# Side-chain choices in a minibinder against a Spo0A homolog

The target is a homolog of stage 0 sporulation protein A (Spo0A) from Eubacteriales. Its site is a largely helical surface, where a hydrophobic patch is bordered by polar and charged residues.

Target sequence: MKRIFLVEDDKAIAKNLILLLRSEGFTVTQAPTRGDALAALTGNKFDLALIDISLPDGNGFTVCTEIKETQDVPVIFLTASGDEASVVTGLNMGADDYITKPFRPRELIARIGTALRKSGRSGSDFEIRGLHVDTASGVVKKTATRFFFQH

The starting binder has 66 residues and two helices: MSEGERERRERRKAELIRLFIAAFKTWLALRKMKRSGELPPAEYRVLSAAVIARQNYYLREIKKLN

Predicted complex (target, then binder):
Amino acid sequence: MKRIFLVEDDKAIAKNLILLLRSEGFTVTQAPTRGDALAALTGNKFDLALIDISLPDGNGFTVCTEIKETQDVPVIFLTASGDEASVVTGLNMGADDYITKPFRPRELIARIGTALRKSGRSGSDFEIRGLHVDTASGVVKKTATRFFFQH
Amino acid sequence: MSEGERERRERRKAELIRLFIAAFKTWLALRKMKRSGELPPAEYRVLSAAVIARQNYYLREIKKLN
């Protein structure tokens, strides 16, 4: 079960995100402030972080820096506007994506899935189990995929 | 709003974005100085808070121009 770190100070937005993410099979740890987020990184490991840029005691970019230096997990920023997205791009922090609030549930879940796949935190475990028995012939992995579609 | 006013607003936003990026890079430099031992933890805490406050000021000003 993948573990999501949610850094979001708006209680209504956080509640809705937690319900959505849990319905998709994720566990969620929420921190409402920069200070709480930095404290949560001590002793907790995550698979992906959703970080609001605007926080009451700072901003999400400083949290992202700490996450990338300690855990190196994918980060998706929650932005209020396209201008905030321009800041994300200009900082070149290695953020994996951003999504503008109010979020569309299907879009958020798709972007989380993409970020997890790119980081190697999804999908690859499944393929390893089914095909590793014949790894000397890695070609079998591709053949098995074709047989799957043909059935 | 006139075309000239729109142009001034867009220039102001671009400047604020540049100022935010510069303030963030300043914060990264402070972090490096703390890790290297060049900046004592108590001084890092004070300077970091001031630079983060400046970052947040720029973000709020950008938001006002939308």
């Amino acid at each position: 079960m993948k573990r999501i770190f949610l850094v979001e100070d708006d209680k209504a937005i956080a509640k809705n995100l937690i319900l959505l993410l849990r319905s998709e099979g994720f566990t969620v740890t929420q921190a409402p402030t920069r200070g709480d987020a930095l404290a949560a990184l001590t002793g907790n490991k995550f698979d992906l972080a959703l970080i609001d840029i605007s926080l009451p005691d700072g901003n999400g970019f400083t949290v992202c820096t700490e996450i990338k230096e300690t855990q190196d997990v994918p980060v998706i920023f929650l932005t209020a506007s396209g201008d905030e997205a321009s800041v994300v791009t200009g900082l070149n922090m290695g953020a994996d994506d951003y999504i503008t609030k109010p979020f569309r549930p299907r879009e958020l879940i798709a972007r989380i899935g993409t970020a997890l796949r790119k980081s190697g935190r999804s999908g690859s475990d499944f393929e390893i189990r089914g095909l590793h028995v014949d790894t000397a012939s890695g070609v079998v992995k591709k053949t098995a995929t074709r047989f799957f579609f043909q059935h | 709003m006139s075309e000239g006013e729109r142009e001034r607003r867009e220039r102001r936003k671009a400047e604020l974005i540049r100022l935010f990026i510069a303030a963030f890079k300043t914060w990264l430099a402070l972090r490096k100085m703390k890790r290297s031992g060049e900046l004592p933890p108590a001084e890092y805490r004070v300077l970091s808070a001031a630079v983060i406050a400046r970052q947040n000021y720029y973000l709020r000003e950008i938001k006002k121009l939308n």

Every structure and binding effect described here is a computational prediction, not a measurement. Each step modifies the baseline, the best design so far. Residues belong to the binder unless labelled as the target's.

## 1. Arg31Lys

Arg31, in helix 1, forms salt bridges with target Glu66 and Glu69. Changing it to lysine is expected to leave affinity about the same. Lysine keeps both bridges, suggesting that either positive side chain serves. The baseline retains arginine.

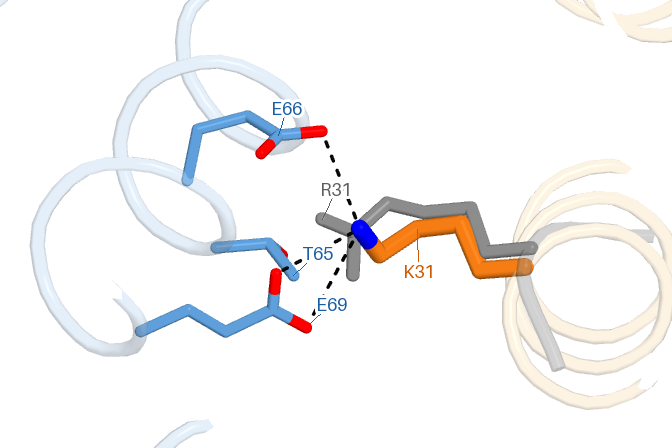
Arg31Lys, with the old side chain gray, the new one orange, and target Thr65, Glu66 and Glu69 blue. The close-ups each come from a single predicted structure, whose polar contacts are dashed; the text counts only contacts that most of the models share.

## 2. Ile52Glu

Ile52, in helix 2, rests against target Thr62. Glutamate here is expected to enhance affinity, and this design becomes the baseline. Glu52 forms a salt bridge with target Arg34, which probably outweighs both the lost packing and a new proximity between Glu10 and the similarly charged target Asp83.

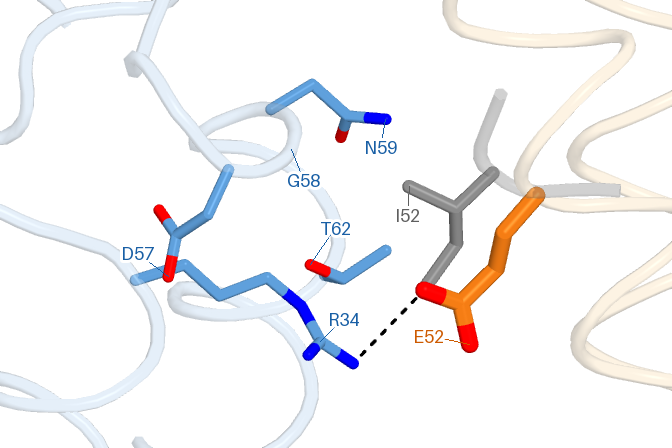
Ile52Glu beside target Arg34, Asn59 and Thr62.

## 3. Ile21Ala and Phe24Leu

Ile21 contacts target Gly90 and Leu91, while Phe24 lies against target Phe61, Thr62, Leu91 and Met93. Shrinking both is expected to reduce affinity greatly. Ala21 only grazes target Leu91, and Leu24 loses target Thr62. Although Leu28 now reaches target Met93, the hydrophobic patch is probably less well filled.

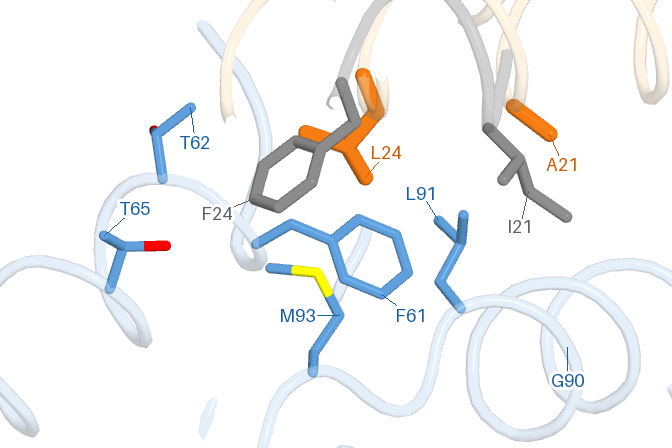
Ile21Ala and Phe24Leu with target Phe61, Thr62, Gly90, Leu91 and Met93.

## 4. Ile21Phe and Glu52Ile

This step enlarges Ile21, which meets target Gly90 and Leu91, and returns Glu52, the partner of target Arg34, to isoleucine. A large reduction in affinity is expected. Phe21 adds target Val87, and Ile52 touches target Gly58 and Thr62, but the salt bridge is gone. That loss probably contributes, and the larger ring may also fit poorly.

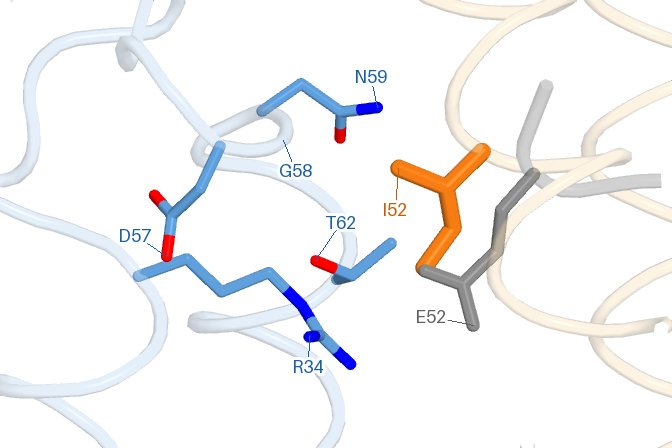
Glu52Ile near target Arg34, Gly58 and Thr62.

## 5. Gln55His and Asn66Leu

Gln55 hydrogen-bonds to target Asn59, and the terminal Asn66 to target Asp83. Together, these changes are expected to reduce affinity. His55 merely brushes target Asn59 and Thr62, while Leu66 lies against target Ser81 and Asp83. Trading two hydrogen bonds for simple contact with polar groups is the likely cost.

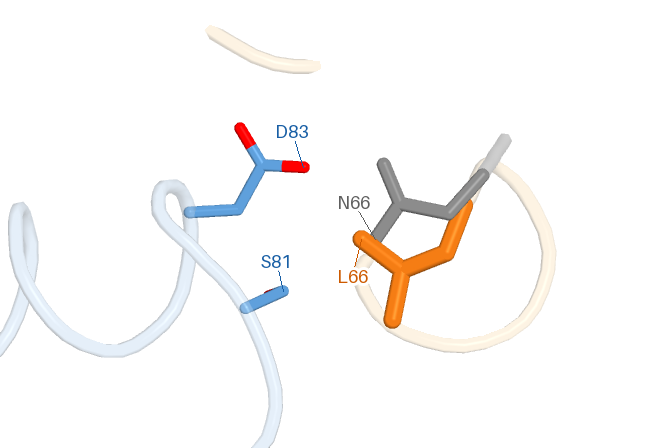
Asn66Leu beside target Ser81 and Asp83.

## 6. Leu28Ser and Glu52Tyr

Leu28 lightly touches target Thr65, and Glu52 pairs with target Arg34. Serine and tyrosine in their places are expected to reduce affinity sharply. Ser28 makes no lasting contact. Tyr52 leans on target Arg34 and Thr62 and hydrogen-bonds to that arginine and the backbone of target Asp57. These neutral contacts may not replace a charge pair, though the serine could also be responsible.

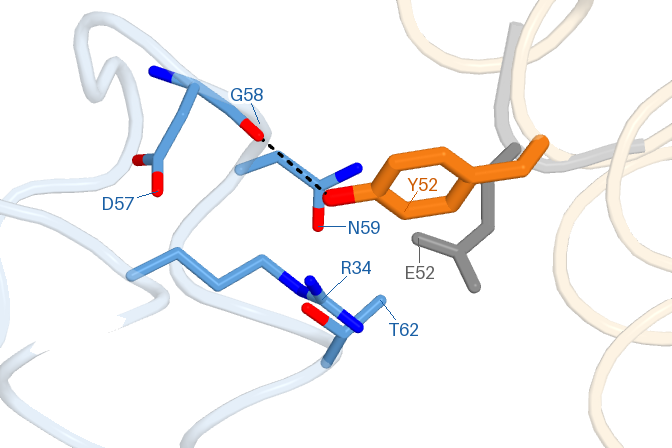
Glu52Tyr with target Arg34, Asp57 and Thr62.

## 7. Phe24Leu and Arg35Pro

Phe24 sits on the hydrophobic patch, and Arg35 forms a salt bridge with target Glu69. Affinity is expected to fall steeply with this pair. Leu24 again loses target Thr62, Pro35 has no steady partner, and Asn56 loses its hydrogen bond to target Asn59. Proline may also distort helix 1, but the two changes cannot be separated.

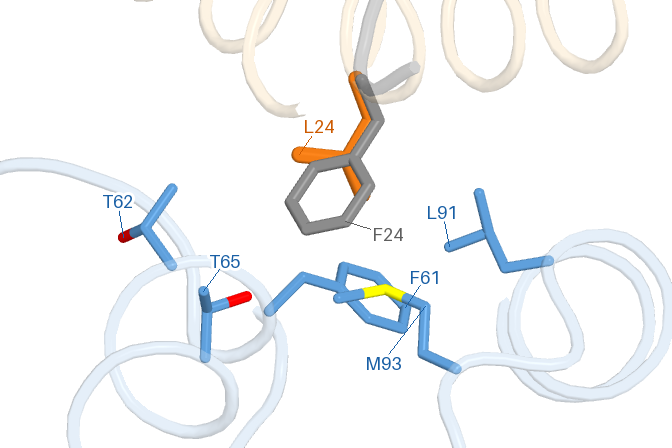
Phe24Leu among target Phe61, Thr62, Leu91 and Met93.

## 8. Glu52Arg

Here the charge of Glu52, which pairs with target Arg34, is reversed. The change is expected to reduce affinity greatly. Arg52 puts one positive charge beside another, and Phe20 loses contact with target Leu91. Repulsion is the likely cause, consistent with the predicted benefit of glutamate in step 2.

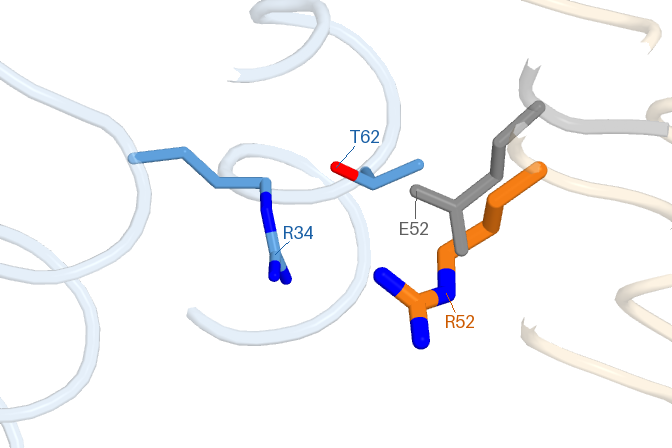
Glu52Arg beside target Arg34 and Thr62.

## 9. Ser48Asp

Ser48, in helix 2, has no stable contact with the target. Aspartate at this position is expected to reduce affinity. It finds no partner either, while Asn66 gains a hydrogen bond to target Ser81. The contacts do not explain this result.

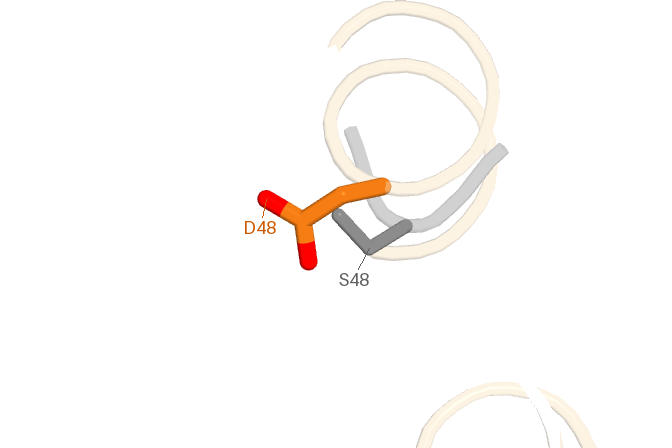
Ser48Asp, with no target residue near enough to draw.

## 10. Trp27Tyr

Trp27, in helix 1, covers target Thr62 and Thr65. With tyrosine, expected affinity is essentially unchanged. The new ring covers both threonines, so a smaller aromatic side chain appears sufficient. Tryptophan stays in the baseline.

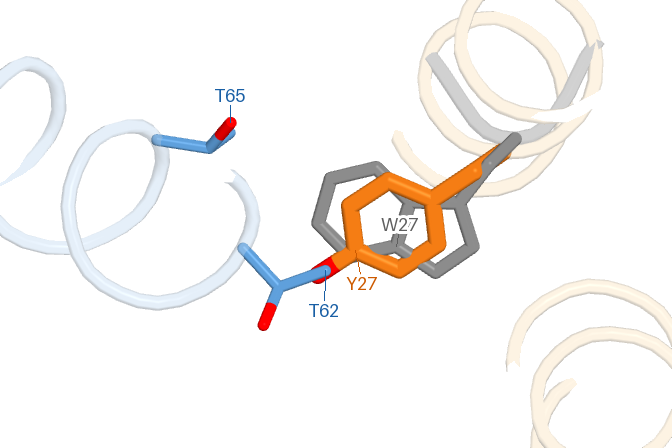
Trp27Tyr against target Thr62 and Thr65.

## 11. Gln55Val

Valine replaces Gln55, a hydrogen-bond partner of target Asn59. This is expected to reduce affinity. Val55 scarcely reaches the asparagine, and Leu59 and Ile62 lose their respective contacts with target Asn59 and Asp83. Although Lys63 gains a hydrogen bond to target Ser54, the reach and amide group of glutamine seem to matter more, in keeping with step 5.

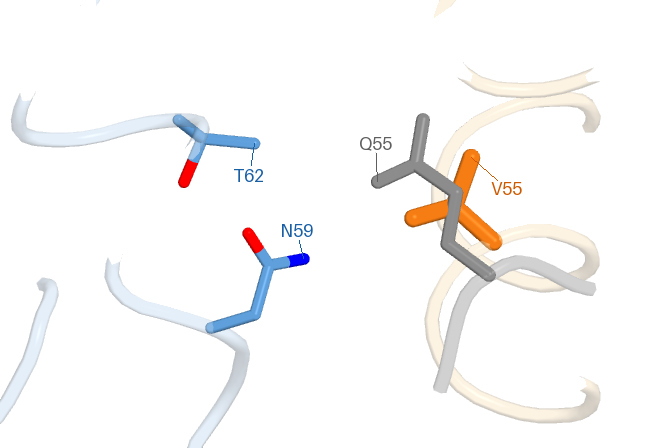
Gln55Val near target Asn59 and Thr62.

## 12. Lys13His

Lys13, in helix 1, lies along target Asp83 and forms a salt bridge with it. Reduced affinity is expected with histidine. His13 still touches and hydrogen-bonds to the aspartate but, being mostly neutral, probably attracts it less. Ile17 also loses contact with target Val87.

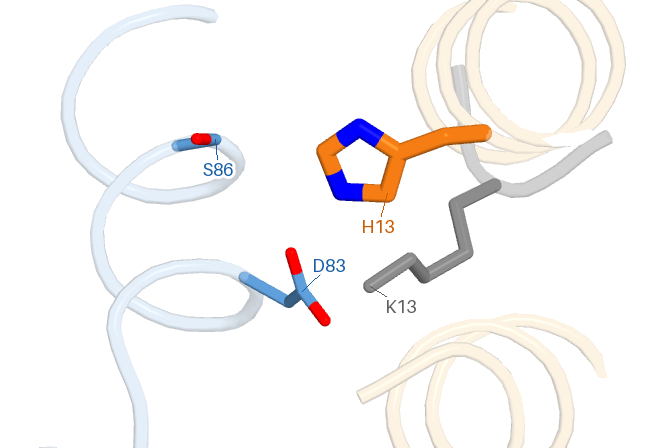
Lys13His beside target Asp83 and Ser86.

## 13. Ile21Met and Ile62Lys

Ile21 meets target Gly90 and Leu91, and Ile62 meets target Asp83. Replacing both is expected to reduce affinity by a wide margin. The new side chains keep those partners, but Lys13 no longer packs against target Asp83, nor Phe20 against target Leu91. Flexible chains may support the surrounding fit less well than branched isoleucines.

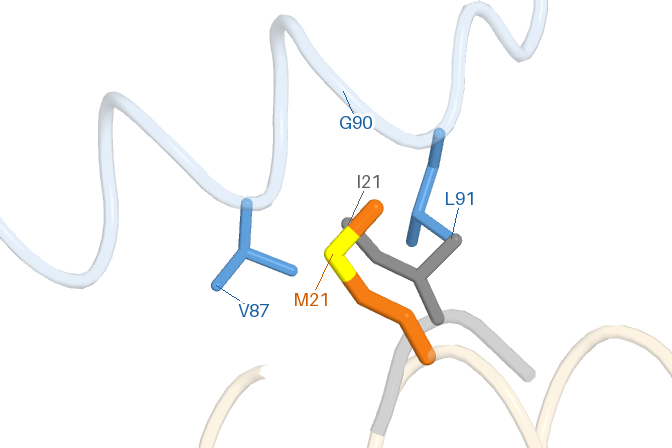
Ile21Met with target Val87, Gly90 and Leu91.

## 14. Trp27Leu and Ile62Val

This step shortens Trp27, on target Thr62 and Thr65, and Ile62, on target Asp83. The expected reduction in affinity is large. The complex cannot be modelled reliably, so the new contacts are unknown. Lost packing surface is plausible, but neither change can be singled out.

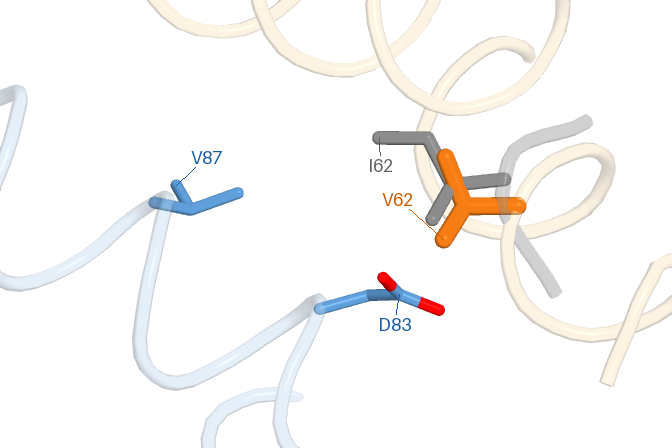
Ile62Val with target Asp83 and Val87.

## 15. Leu59Val

Leu59, in helix 2, nestles against target loop residues Ile53 and Asn59. Valine is expected to reduce affinity greatly. It makes only a glancing contact with target Ser54, which suggests that leucine's extra length is needed to reach the loop.

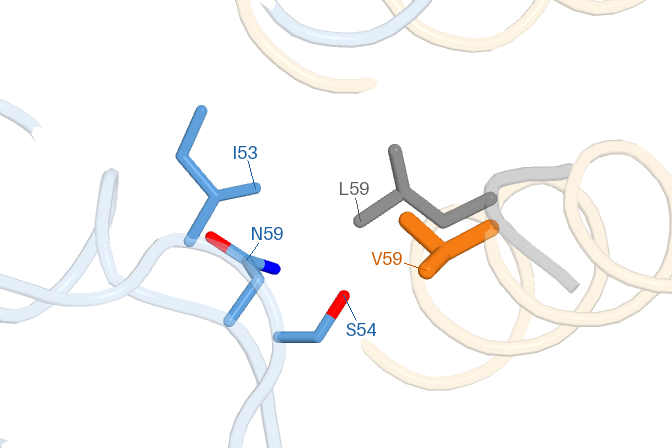
Leu59Val near target Ile53, Ser54 and Asn59.

## 16. Leu47Gln and Val51Ala

Neither Leu47 nor Val51, both in helix 2, touches the target consistently. Changing them together is expected to enhance affinity, and both changes join Glu52 in the baseline. Gln47 and Ala51 also lack steady partners, so contacts offer no explanation. Less exposed hydrophobic surface, or alanine's preference for helices, might help.

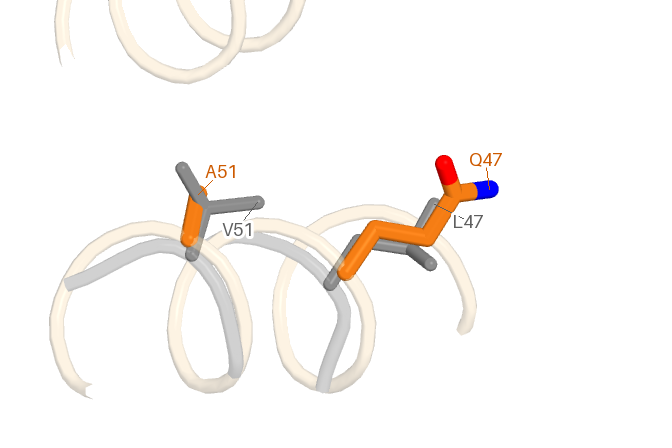
Leu47Gln and Val51Ala, with no target residue near enough to draw.

## 17. Arg31Leu and Asn66Asp

Arg31 touches target Thr65 and bridges to target Glu66 and Glu69, while Asn66 hydrogen-bonds to target Asp83. The two changes are expected to reduce affinity sharply. Leu31 loses both salt bridges and only skims the threonine. Asp66 hydrogen-bonds to target Ser81 but brings negative charge close to target Asp83. Both changes probably worsen the charge match.

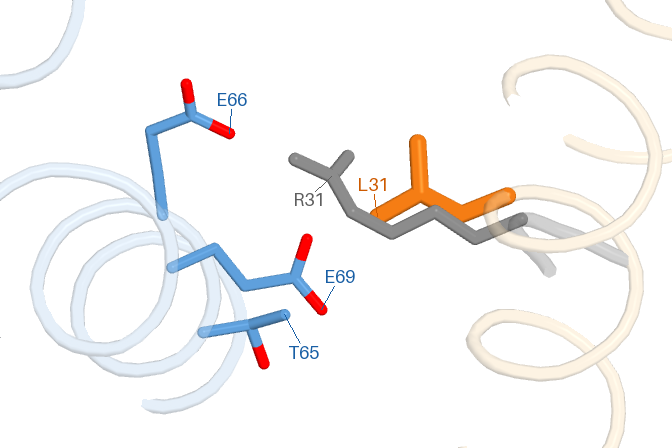
Arg31Leu beside target Thr65, Glu66 and Glu69.

## What the target asks of a binder

The best design carries Leu47Gln, Val51Ala and Ile52Glu. It is expected to have higher affinity than the starting binder, and its interface is predicted with confidence.

Final sequence: MSEGERERRERRKAELIRLFIAAFKTWLALRKMKRSGELPPAEYRVQSAAAEARQNYYLREIKKLN

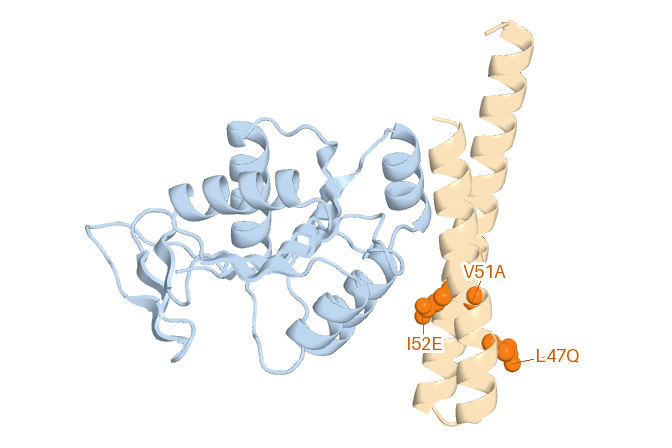
The final complex, with the target pale blue, the binder pale orange and the changed side chains as orange spheres.

The predictions favor a hydrophobic face on helix 1, where Ile17, Phe20, Ile21 and Phe24 cover the patch around target Phe61, Val87, Leu91 and Met93. Beside it, either tryptophan or tyrosine suits position 27. On helix 2, they favor the reach of Leu59 and the amide of Gln55, which joins Asn56 in hydrogen bonding to target Asn59.

Around this core, the predictions favor complementary charges: lysine at 13 for target Asp83, arginine or lysine at 31 for target Glu66 and Glu69, and glutamate at 52 for target Arg34. Outside the contact surface, Gln47 and Ala51 are favored as a pair.

The single changes argue against arginine at 52, valine at 55 or 59, histidine at 13 and aspartate at 48. Replacing Ile21, Phe24, Arg35, Ile62 or Asn66 also looks unfavorable, although that evidence comes only from paired changes.